# Reading the interface between a minibinder and type-5 uracil-DNA glycosylase

The surface this binder covers on type-5 uracil-DNA glycosylase, a DNA repair enzyme, is mostly helical, with some loop residues alongside. It mixes exposed hydrophobic side chains with serines, threonines and several positive charges. The 63-residue minibinder meets it with two helices.

Target sequence: MDKLSQFEETIPSCRLCPRLVTFREKVVPKPKFEDETYWRKPVPGFGDTKGWLLILGLAPAPHGGNRTGRLFTGDLSAKFLINALYETGFANQRTSEYRNDGLILTGCFMTAVVKCVPPNNKPLPKEVLVCSSTYLHKEISLLKNLKAVLCLGHLAYDAYFSYMRTIGEFKKVPFKFGLKVSFDAYPKLYASYHPSPQNTNTGKLKSEDFIHLLERIKSDRKTLI

Starting binder: MFTEKEKREALRKFSKAHQAQLDDFLAKGGTEENEEKQRQKTHKLADLLMEGKYEEMYEFIKQ

All structures and binding effects here are predictions, and nothing has been measured. Each mutant is made from the best design so far, the incumbent, and is compared with it.

## Helix 2, away from the contact face

The first swap is Lys37→Glu, at a binder lysine with no stable contact to the target. It is predicted to impair binding and is dropped. Glu37 makes no lasting contact either, although binder Gln19 now touches target His137 and binder Asp23 forms a salt bridge with target Lys138. Those gains don't explain the setback.

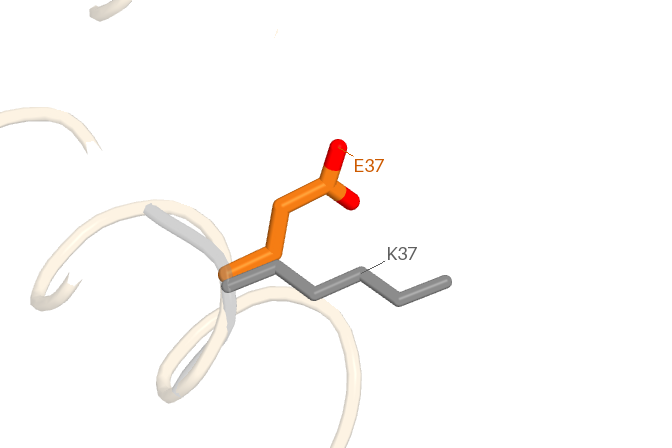
Lys37→Glu, with the old binder laid onto the new pose, the old side chain gray and the new one orange; target residues, blue in close-ups, are too distant to appear. Only one of the repeated predictions is pictured each time, with dashes for its possible hydrogen bonds; the text counts only contacts that most of the models share.

Glu32→Lys reverses a charge in the other direction, again at a binder residue that doesn't engage the target. This mutant comes out ahead in the prediction and becomes the incumbent. Lys32 stays off the target, while binder Phe14 picks up target Ser133. The effect is presumably indirect, perhaps through the charge balance along helix 2.

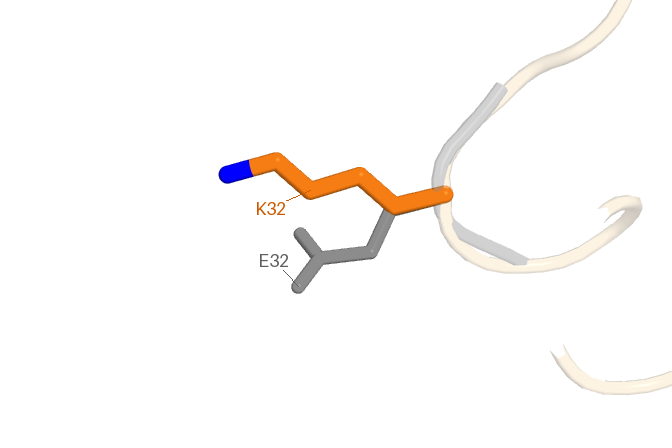
Glu32→Lys, with the old binder laid onto the new pose and no target residue near enough to draw.

## Non-contact positions on both helices

Gln21→Leu replaces a residue on binder helix 1 that has no regular target partner. It is predicted to improve binding by a large margin and is carried forward. Leu21 has no such partner either, but contacts shift along its helix. Binder Ser15 gains a hydrogen bond to target His137, binder Leu22 reaches target Tyr135, and binder Leu11 moves from target Thr166 to Arg165. Hydrogen bonds from binder His18 to target Thr134 and from binder Gln19 to the target Ser133 backbone disappear. Leucine favors helices and may firm up the binder's own packing, which could change how helix 1 sits.

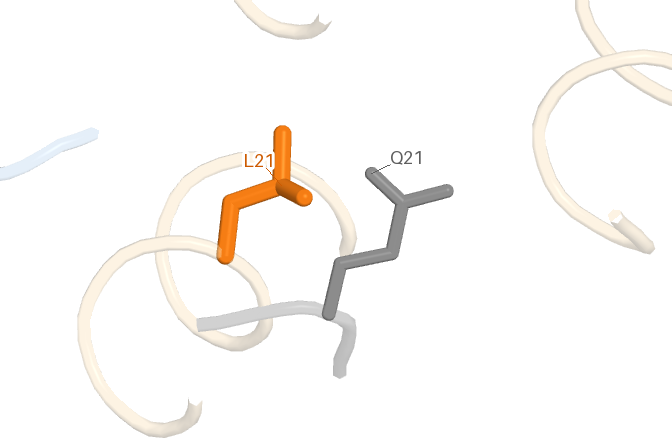
Gln21→Leu, with no target residue within drawing range.

Lys37→Glu is now tried with Lys32 and Leu21 in place, binder Lys37 still lacking a target partner. The prediction is essentially unchanged, so lysine stays. Glu37 again finds nothing to hold, and its earlier penalty apparently depends on the surrounding sequence.

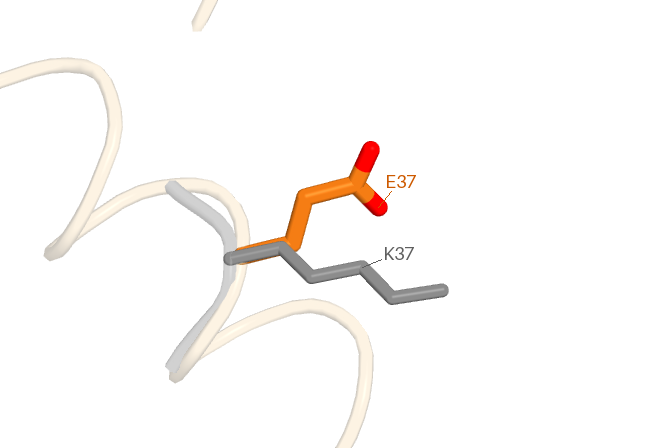
Lys37→Glu, with no target residue close enough to show.

## Around target Lys126 and Leu129

Asp47→Gln neutralizes the binder residue that forms a salt bridge with target Lys126. The mutant comes out level in the prediction and is not kept. Gln47 has no persistent contact, and binder Thr42 trades target Val130 for Leu16. The bridge may be worth little, as is common when water competes for both charges.

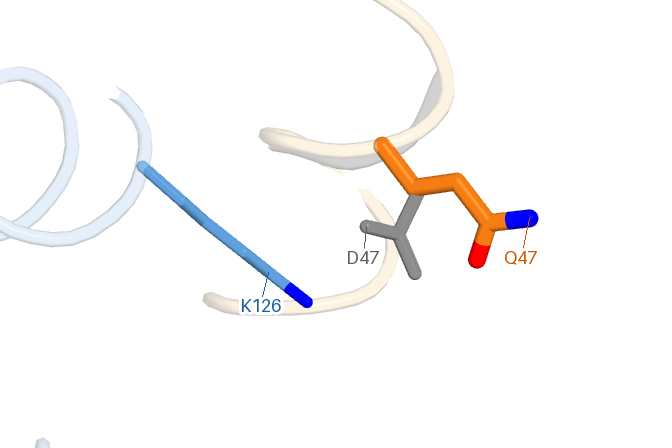
Asp47→Gln beside target Lys126.

Phe14→Leu shrinks a binder side chain that rests against target Leu129 and Ser133. The swap is predicted to improve binding and joins the incumbent. Leu14 keeps only the Leu129 contact. Binder Gln19 regains its hydrogen bond to the target Ser133 backbone, binder Thr42 adds target Leu16, and binder Leu11 returns from target Arg165 to Thr166, while binder His43 loses its hydrogen bond to target Lys126. A plausible reading is that the smaller hydrophobe still covers Leu129 and lets its neighbors settle more comfortably.

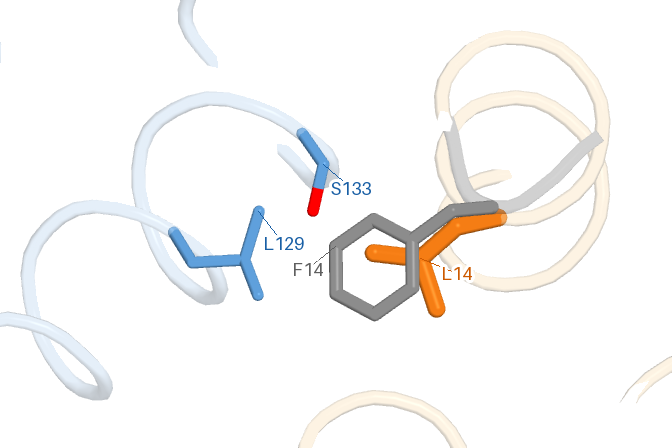
Phe14→Leu with target Leu129 and Ser133.

His43→Gln alters a binder residue that hydrogen-bonds to the backbone of target Leu16 and leans on target Lys126. Predicted binding hardly moves, and histidine remains. Gln43 preserves the backbone bond and hydrogen-bonds to Lys126, so an amide seems able to do much the same job as the ring.

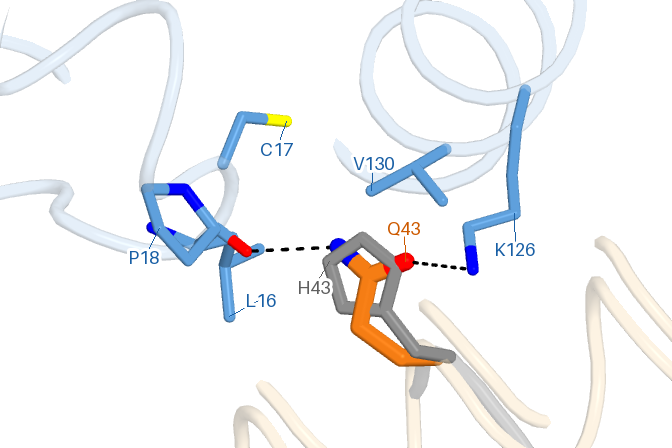
His43→Gln among target Leu16, Cys17, Pro18, Lys126 and Val130.

## Along helix 1 and out to its ends

Lys16→Leu puts a hydrophobe where the binder's lysine makes no sustained target contact. The prediction is about even, so the incumbent stands. The new leucine doesn't engage the target either. Adding leucine to this helix is evidently no general recipe.

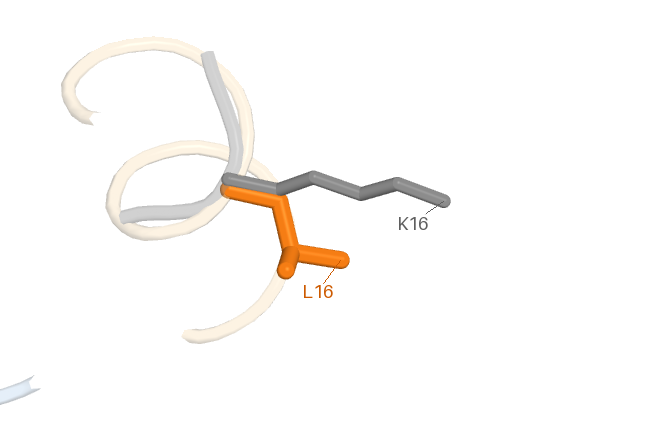
Binder Lys16→Leu, with no target residue near enough to include.

Glu4→Leu removes the binder carboxylate that pairs with target Arg165. This is predicted to leave binding about where it was, and Glu4 is retained. Leu4 loses the salt bridge and gains nothing in its place, suggesting that this ion pair near the helix end contributes little.

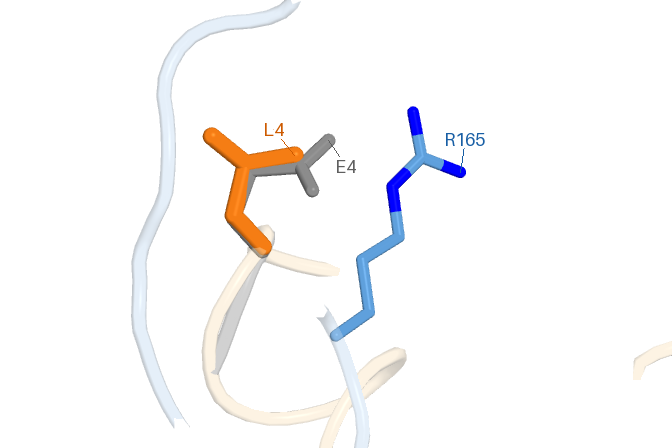
Glu4→Leu near target Arg165.

At the other end of the helix, Leu26→Gln makes the binder's contact with target Thr10 polar. It ties with the incumbent in the prediction and is set aside. Gln26 still lies against Thr10, so the contact probably doesn't require a hydrophobe.

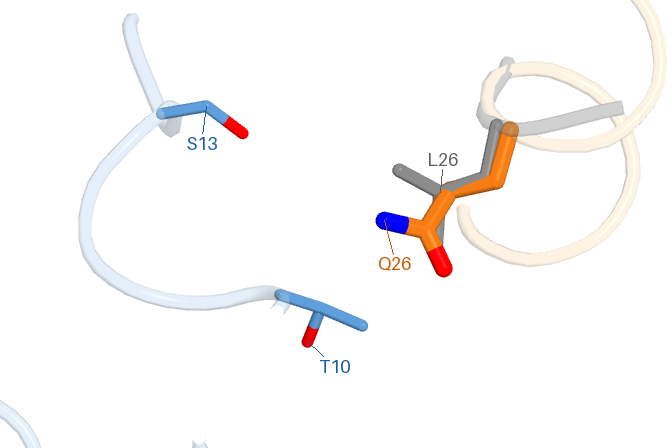
Leu26→Gln with target Thr10 and Ser13.

Arg8→Tyr replaces a binder arginine lying against target Arg165 and Glu169. Predicted binding is much the same, and arginine stays. Tyr8 touches target Ser162 and Arg165, and binder Ser15 adds packing against target His137. One set of surface contacts appears to substitute for another.

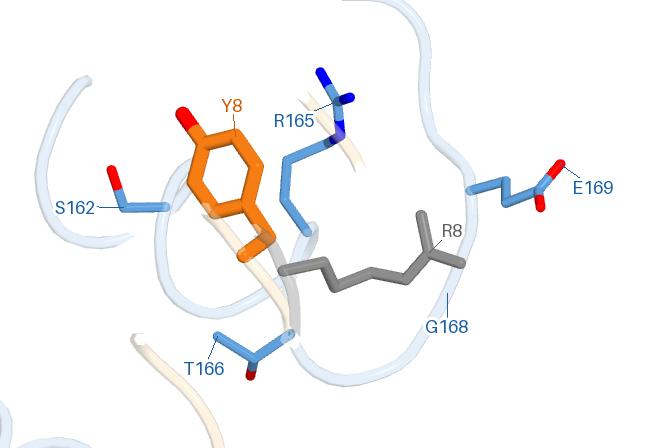
Arg8→Tyr with target Ser162, Arg165, Thr166, Gly168 and Glu169.

Arg8→Asp puts a short acid in place of that same neighbor of target Arg165 and Glu169. It comes out neither ahead nor behind in the prediction and is not adopted. Asp8 touches Arg165 and forms a salt bridge with it, but no longer reaches Glu169. With basic, aromatic and acidic residues faring alike, the position looks permissive.

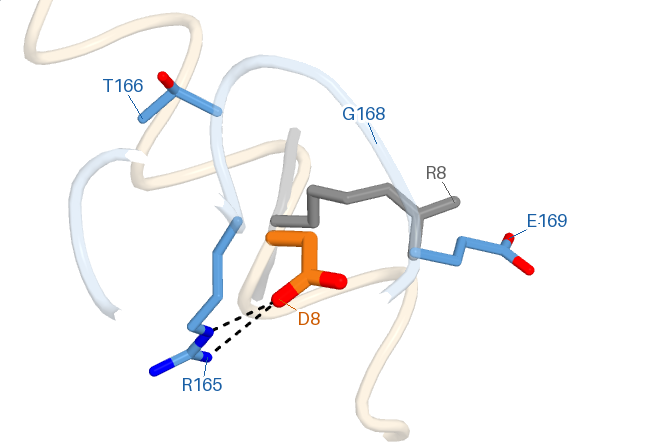
Arg8→Asp with target Arg165, Thr166, Gly168 and Glu169.

## Helix 2 against target Leu16 and Leu129

Gln38→Phe places an aromatic ring where the binder's glutamine meets target Leu16. The prediction shows no clear change, so Gln38 remains. Phe38 meets the same leucine, while binder Gln19 loses its hydrogen bond to the target Ser133 backbone. Any hydrophobic gain may be small or offset by that loss.

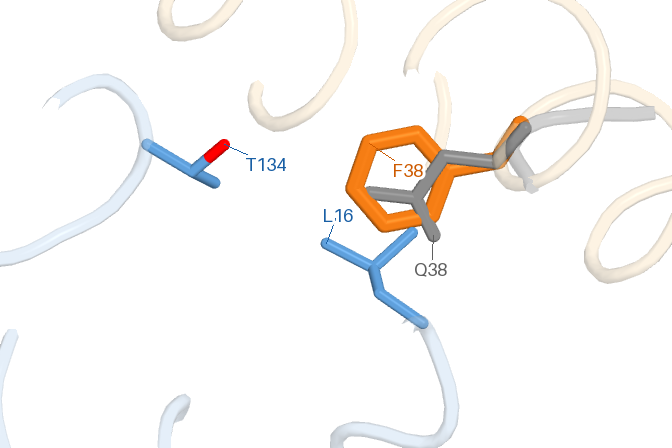
Gln38→Phe with target Leu16 and Thr134.

Leu49→Ser cuts back a binder side chain that touches target Leu129. The mutant is predicted to bind about as well as the incumbent, which keeps its place. Ser49 loses the contact, and binder Arg12 gains a hydrogen bond to the backbone of target Thr166. Binder Leu14 and Met50 may cover Leu129 well enough by themselves.

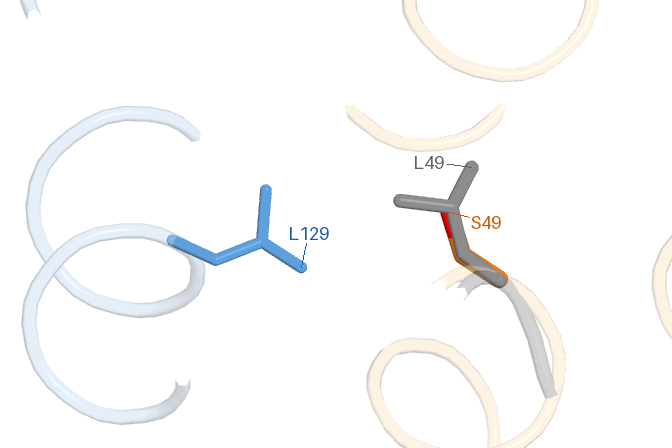
Leu49→Ser beside target Leu129.

Leu49→Tyr instead enlarges the binder side chain at that contact with target Leu129. It too comes out level in the prediction and is left out. Tyr49 maintains the contact, so side-chain size seems to matter little here.

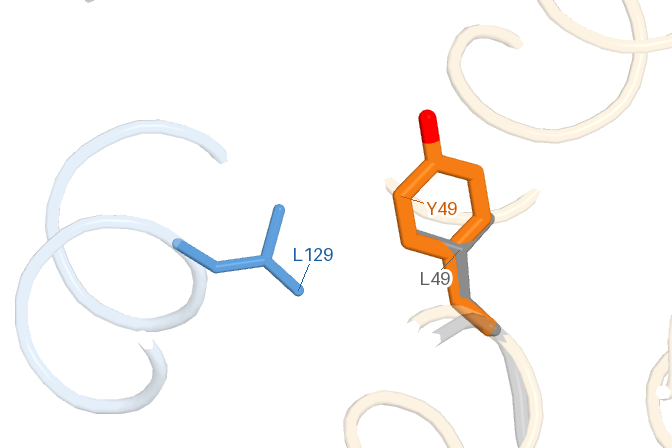
Leu49→Tyr beside target Leu129.

## The interface as a whole

The best design combines Glu32→Lys, Gln21→Leu and Phe14→Leu. It comes out far ahead of the start in the prediction, with a confidently modelled interface.

Final binder: MFTEKEKREALRKLSKAHQALLDDFLAKGGTKENEEKQRQKTHKLADLLMEGKYEEMYEFIKQ

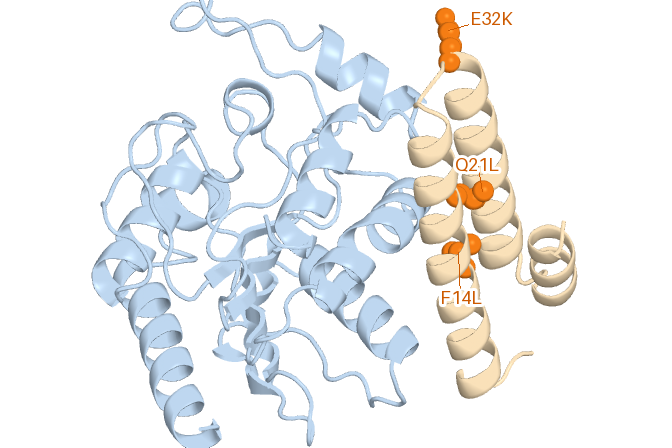
The whole final complex, with the target pale blue, the binder pale orange and the side chains that differ from the start as orange spheres.

The predictions favor hydrophobic cover for target Leu129, from binder Met50 and from leucine rather than phenylalanine at binder position 14. Binder Leu22 similarly covers target Phe7, Thr134 and Tyr135. Polar binder residues supply hydrogen bonds: Ser15 to target His137, His18 and Gln19 to target Ser133, and Arg39 and His43 to the backbone of target Arg15 and Leu16. Of these binder positions, only 14 and 43 are varied, with glutamine serving about equally at 43, so the other roles rest on modelled contacts alone.

Binder positions 4, 8, 26, 38, 47 and 49 tolerate the single swaps tried, and neither added bulk nor a new salt bridge brings a predicted gain there. Off the contact face, the predictions favor lysine over glutamate at binder position 32 and, most strongly, leucine over glutamine at 21. They also favor avoiding glutamate at 37, which is neutral in one background and unfavorable in another.